The target is an ACT domain-containing protein from Eubacteriales.

Target sequence: MIKQVSVFLENKKGRLSEALEILHKNDINLRSLTIAETTDYGILRLIPNKPEQAAEKLKEAGFVVNQTKVLAIEVNDSPGSMLTVIKGLSMSDIDIEYSYCCLPVHEHKVVIILKVSDSEKAIELLRQSSCAKLIEAEAFA

Starting binder: GDAAIARMLELWEIAEDVAKQAKDSEAFQERLRKQAPAYKRVIAAGRRGEPSPEFKAVEDEMIDIIFQSFEDIKRARQ

All structures and outcomes here are computed: plausible predictions that no experiment has checked.

If the binder is given E13Y, I63Y and F70I, it is predicted to bind far worse. In the starting design, E13 on helix 1 hydrogen-bonds to target T68, while on helix 3, I63 rests against target F8 and Y41, and F70 covers target G62, F63 and V64. The variant cannot be placed reliably, and no single mutation can be blamed. The starting binder remains the working design.

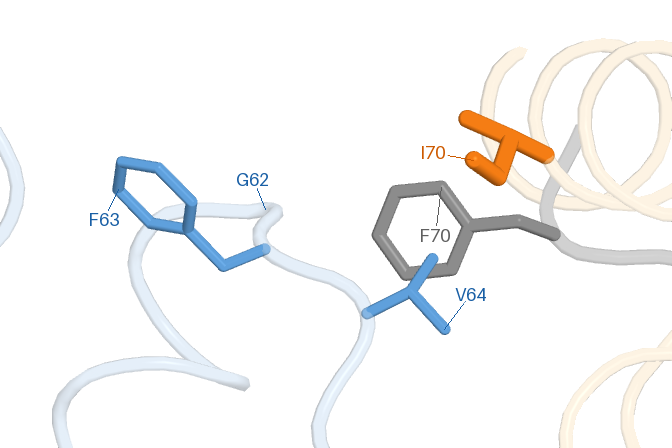
F70I beside target G62, F63 and V64, with the old side chain gray, the new one orange and target residues blue. Only one of the repeated predictions is pictured each time, with dashes for its possible hydrogen bonds; some don't hold up in repeat predictions, and the text doesn't count them.

With F70N alone, the binder is predicted to bind far more strongly. The asparagine still touches target V64 and hydrogen-bonds to the backbone of target G62, which phenylalanine cannot do. Binder R77 also finds the backbone of target K59, although binder R47 loses its salt bridge to target E97. The exposed loop backbone seems to suit a small polar partner. F70N enters the working design.

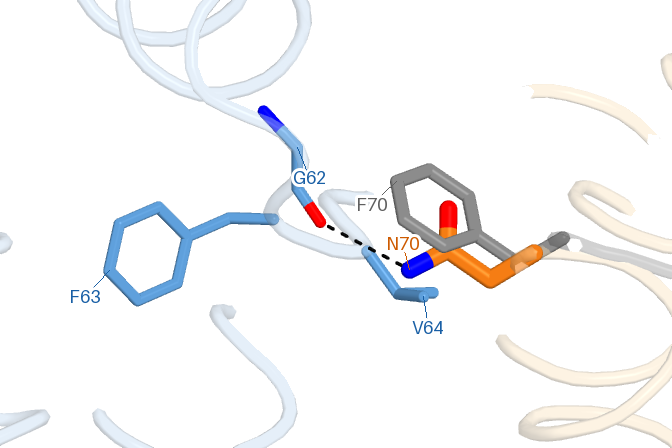
F70N with target G62, F63 and V64.

Predicted binding by the A6E variant trails that of the working design. On helix 1, A6 sits against target E97; the glutamate lies against target Y98 instead. Binder E10 loses its hydrogen bond to that tyrosine and binder I63 leaves target F8, though binder L11 gains target I43. An acid may be unwelcome so near E97, and the alanine stays.

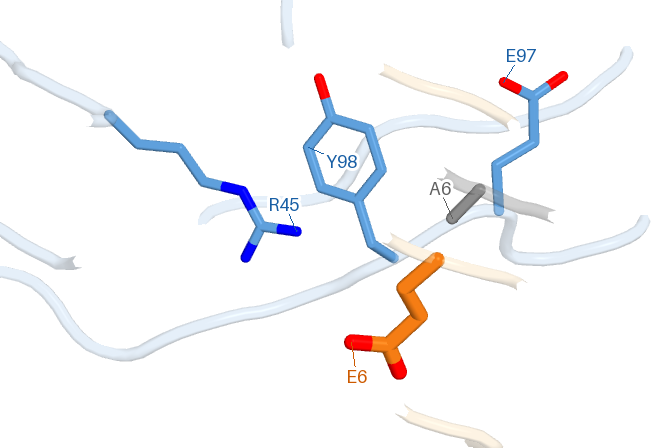
A6E near target R45, E97 and Y98.

Given E61A, the binder is expected to bind no differently. Neither side chain at this helix 3 position makes a lasting contact with the target, so there is little to gain or lose. We keep E61.

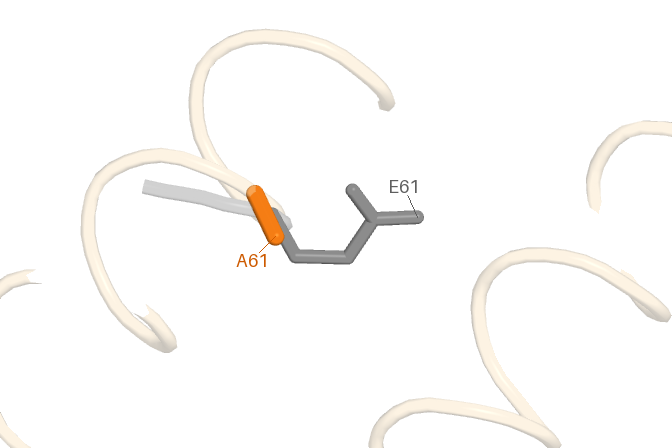
E61A, with no target residue near enough to draw.

The Q21E variant is expected to bind about as strongly as the working design. Q21, on helix 1, only grazes target K59, whereas the glutamate forms a salt bridge with it. Binder D17 gains a hydrogen bond to target N66, and binder I63 slips off target F8. An exposed ion pair may be worth little more than the water it displaces. The mutation is not kept.

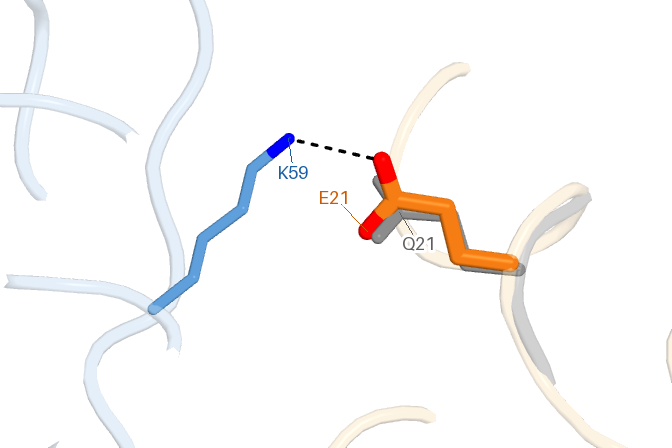
Q21E and target K59.

Modelled binding by the R7H variant falls short of the working design's. R7, on helix 1, lies along target A36 and T38 and hydrogen-bonds to target Y41. Histidine touches target A36, E37 and T38 but is apparently too short to reach the tyrosine. R7 stays.

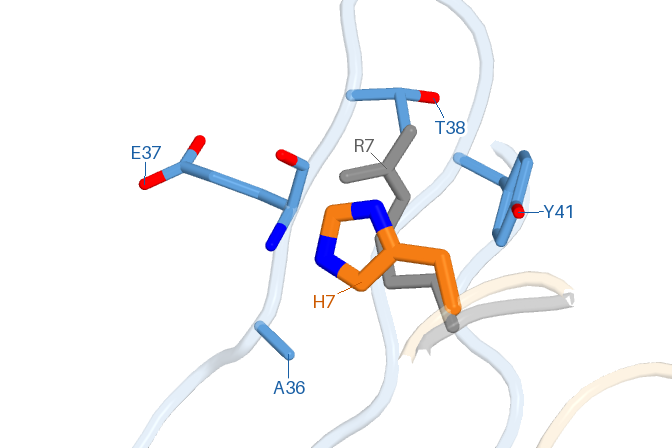
R7H against target A36, E37, T38 and Y41.

If the binder carries R7W instead, it is predicted to bind worse than the working design. The indole covers target A36, T38, Y41, G42 and I43, but gives up the arginine's hydrogen bond. Binder L11 loses its packing and binder E59 its hydrogen bond, both with target Y41, and the salt bridge from binder K56 to target D40 breaks. The rigid ring seems to fit at its neighbours' expense, and it is dropped.

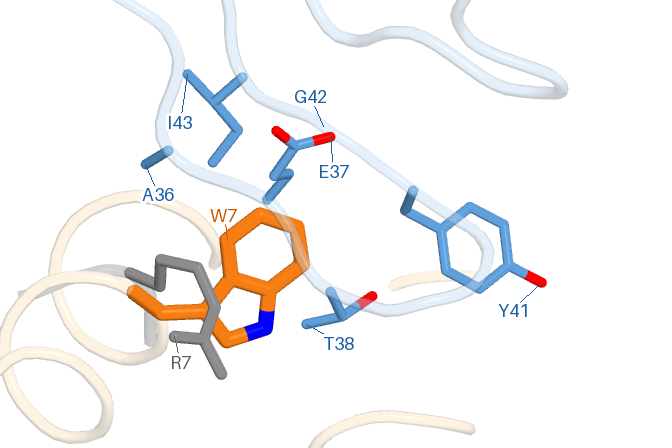
R7W among target A36, E37, T38, Y41, G42 and I43.

A variant combining L9I, Q21E and I63V is predicted to bind about as well as the working design. On helix 1, I9 only brushes target E97, where the leucine packed. E21 again pairs with target K59, with binder D17 hydrogen-bonding to target N66, and V63 still reaches target F8 and Y41. These modest changes may be individually neutral or may cancel; none is carried forward.

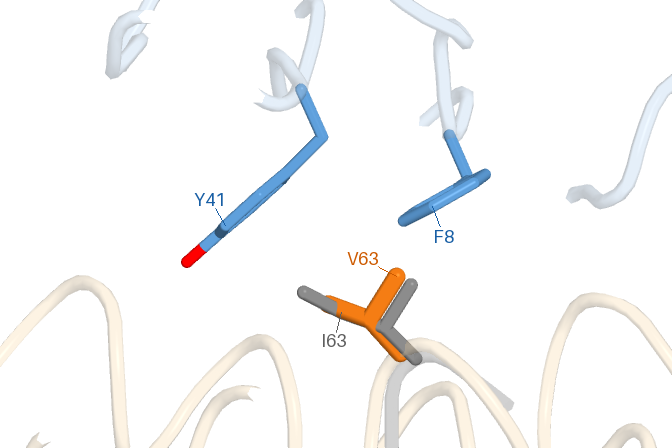
I63V with target F8 and Y41.

Predicted binding by the E59F variant falls far behind that of the working design. E59, on helix 3, both leans on target Y41 and hydrogen-bonds to it. With phenylalanine there is no dependable pose to inspect, but a bulky ring with no polar tip plausibly fits this spot badly. E59 stays.

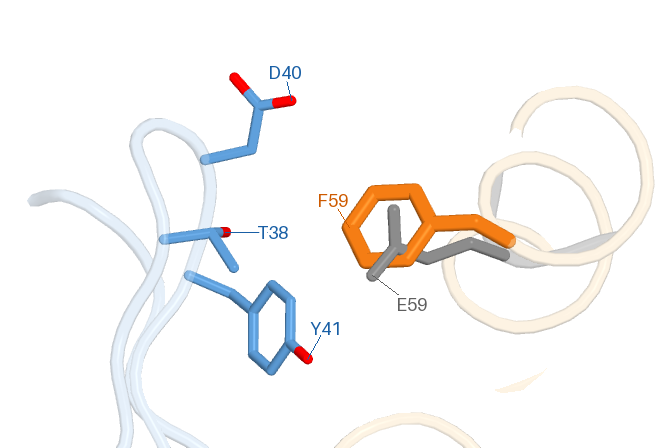
E59F near target T38, D40 and Y41.

Given E10D, Q21E and I63V, the binder is predicted to bind much as before. E10, on helix 1, forms a salt bridge with target R45, packs against target I43 and Y98, and hydrogen-bonds to the latter. The shorter aspartate loses Y98 but holds I43 and R45. E21 pairs with target K59, V63 keeps the isoleucine's partners, and binder R47 gains salt bridges to target D95 and E97. A shorter acid seems tolerable, at least in this company. The working design is unchanged.

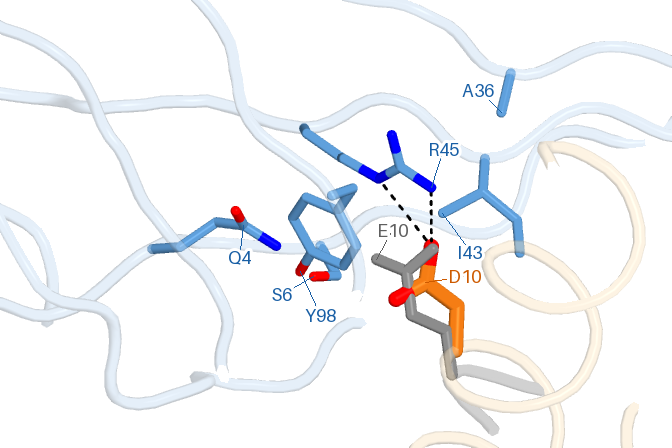
E10D with target I43, R45 and Y98.

With E13F, D17E and I66N, the binder is expected to bind far more weakly. In the working design, E13 skims target N66, T68 and K115, D17 on the same helix rests on target N66, and I66 on helix 3 packs against target F8 and V64. The variant has no trustworthy pose. An amide in that hydrophobic patch is a reasonable suspect, but the mutations are not separated, and all are discarded.

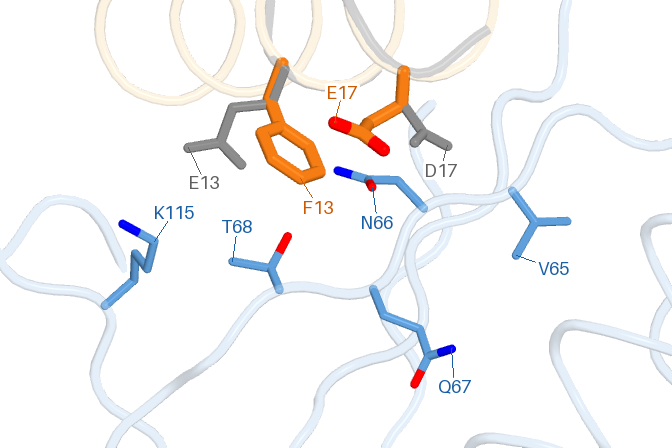
E13F and D17E, laid onto the earlier design's pose, near target N66, T68 and K115.

Computed binding by the E10K variant is far below that of the working design, and no reliable pose emerges. Lysine would replace the salt bridge to target R45 with two neighbouring positive charges. Since the variant with aspartate holds up, the negative charge probably matters more than the exact length. E10 stays.

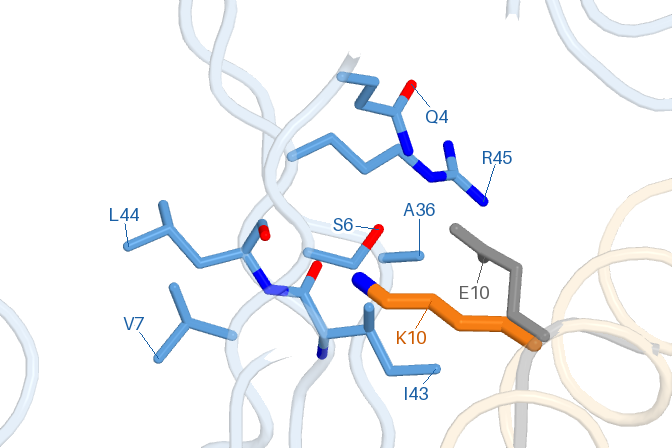
E10K, laid onto the earlier design's pose, near target S6, I43 and R45.

If the binder is given R47E, it is expected to bind no differently. R47, on helix 2, makes only glancing contact with target E97 in the working design, and the glutamate makes no persistent contact. Tolerance of a charge reversal suggests that this on-and-off pairing contributes little. We keep R47.

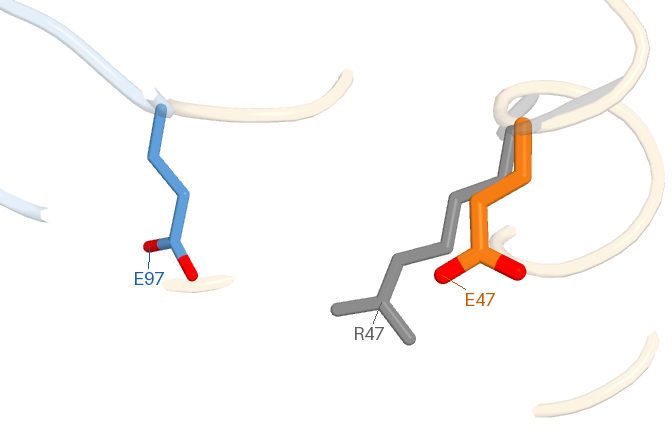
R47E and target E97.

The E59A variant is predicted to bind less strongly than the working design. Alanine loses both the packing and the hydrogen bond with target Y41, and binder K56 loses its salt bridge to target D40. Simply removing the side chain is thus costly, suggesting that the glutamate helps hold this corner together. It is retained.

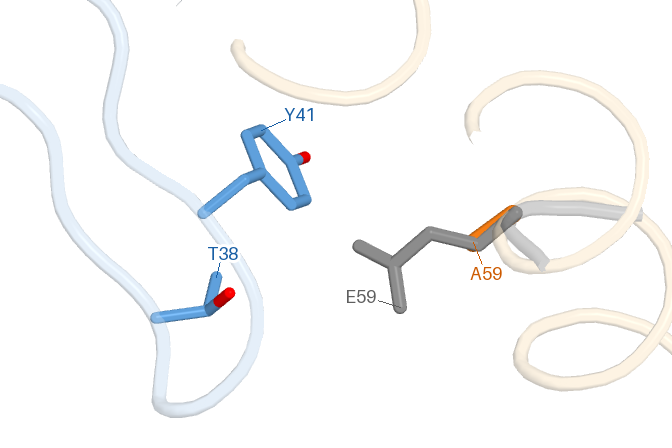
E59A near target T38 and Y41.

Predicted binding by the N70Q variant lags that of the working design. Glutamine keeps the hydrogen bond to the backbone of target G62 and the contact with target V64. Binder R77 loses the backbone of target K59, while binder R47 regains target E97. The extra methylene may nudge helix 3, though the contacts give no clear explanation. N70 stays.

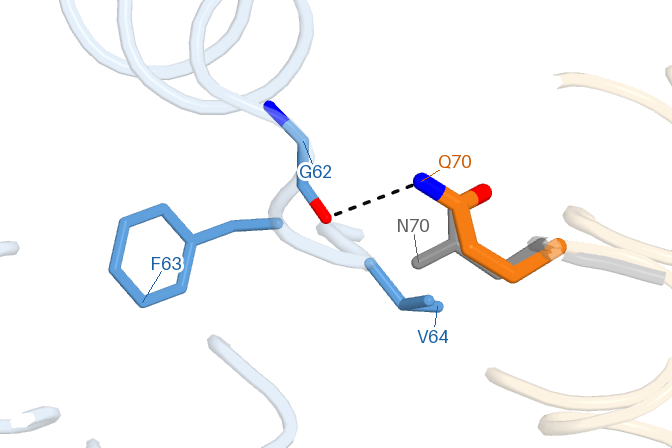
N70Q with target G62, F63 and V64.

Given R77N, the binder is expected to bind about the same. At the end of helix 3, asparagine loses the arginine's hydrogen bond to the backbone of target K59 and finds no replacement. That bond therefore looks dispensable, and is unlikely to explain the effects of F70N or N70Q. The mutation is not adopted.

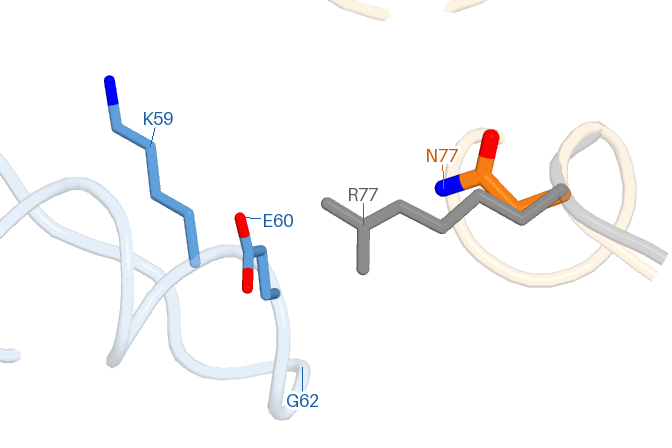
R77N near target K59, E60 and G62.

A variant with R7M, D17G and F67L is predicted to bind more strongly than the working design. M7 trades the arginine's hydrogen bond for packing across target A36, E37, T38, Y41 and I43. G17 gives up the contact with target N66, and L67 on helix 3 just reaches target F8, where the phenylalanine had no stable contact. Binder I14 gains target F8 and binder K74 gains target G62, while binder E59 loses its hydrogen bond to target Y41 but still leans on it. Flexible methionine may fit where the rings did not, but the credit cannot be divided. All three join the working design.

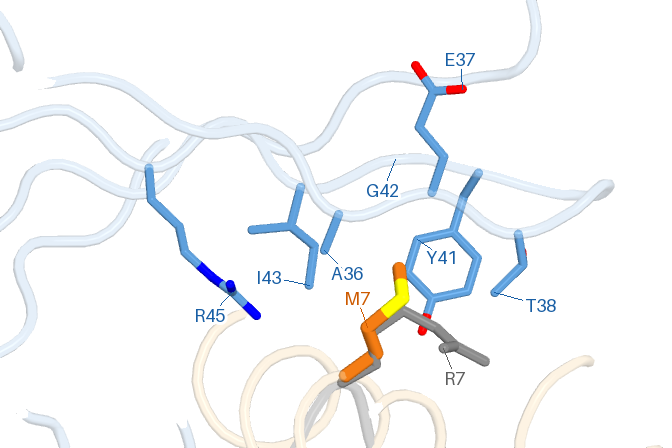
R7M among target A36, E37, T38, Y41 and I43.

Modelled binding by the I63V variant resembles that of the new working design. Valine packs against target F8 and Y41 as isoleucine does, and hydrogen bonds appear from binder E13 to target T68 and from binder E59 to target Y41, without evident benefit. Either branched side chain seems adequate, and I63 stays.

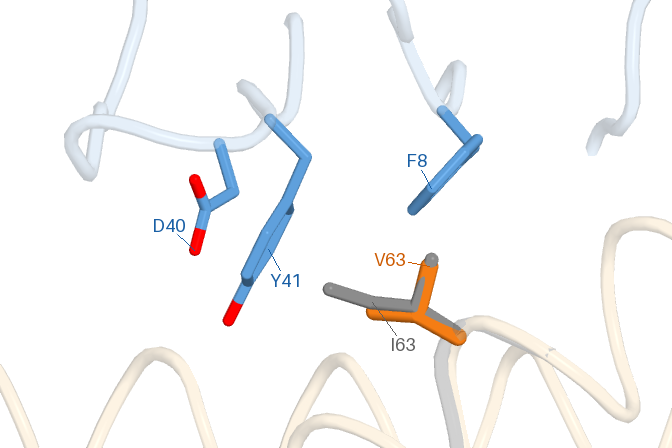
I63V with target F8, D40 and Y41.

If the binder is given E10Y, E59D and K74F, it is predicted to bind far worse. Y10 packs against target A36, I43, R45 and Y98, but swaps the salt bridge to R45 for a hydrogen bond and loses the bond to Y98. D59 hydrogen-bonds to target Y41 without the glutamate's packing, and F74 on helix 3 leaves target G62. Binder L9 loses target E97 and binder K56 loses target D40; new contacts from binder L11 and E13 do not appear to compensate. Losing the acid at position 10 is a likely cause, given E10K, but is not isolated here. None is kept.

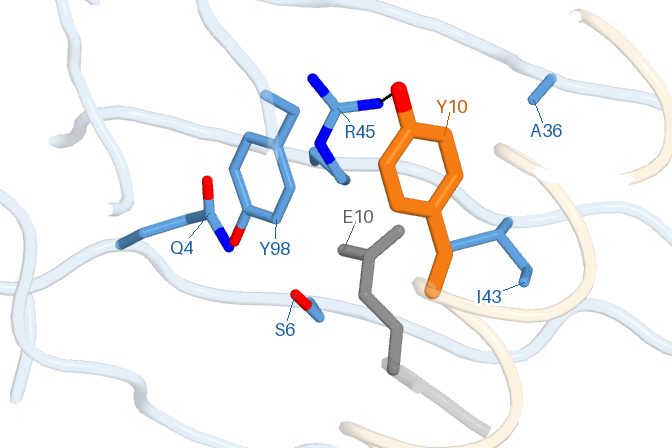
E10Y with target A36, I43, R45 and Y98.

The best design overall carries R7M, D17G, F67L and F70N, and is predicted to bind far better than the starting binder.

Final binder: GDAAIAMMLELWEIAEGVAKQAKDSEAFQERLRKQAPAYKRVIAAGRRGEPSPEFKAVEDEMIDIILQSNEDIKRARQ

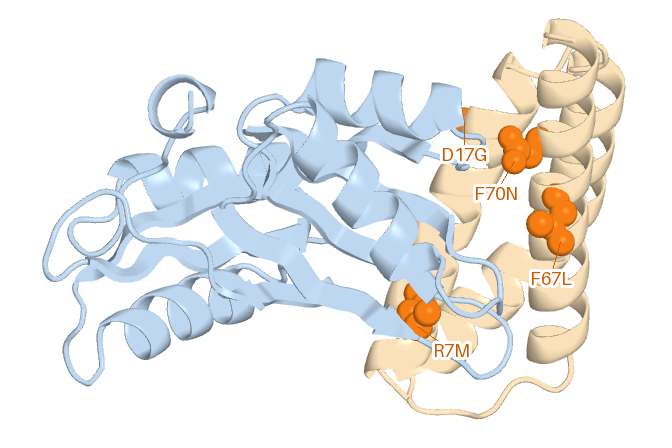
The final complex, with the target pale blue, the binder pale orange and the side chains that differ from the start as orange spheres.

The predictions favor a binder that covers the target's hydrophobic surface at F8, Y41, I43 and V64 with aliphatic side chains: binder L11, I14, V18, I66, and isoleucine or valine at 63. Binder position 7 appears to want something long and flexible along target A36 to I43, with methionine in the best combination. Around this core, the predictions favor an acid at binder position 10 facing target R45, glutamate at 59 against target Y41, and asparagine at 70 to meet the backbone of target G62.

They disfavor rings at binder positions 7 and 59, alanine at 59, a positive charge at 10, glutamate at 6, and phenylalanine or glutamine at 70. The substitutions tried at binder positions 21, 47, 61 and 77 make little predicted difference, even when a salt bridge or hydrogen bond comes or goes.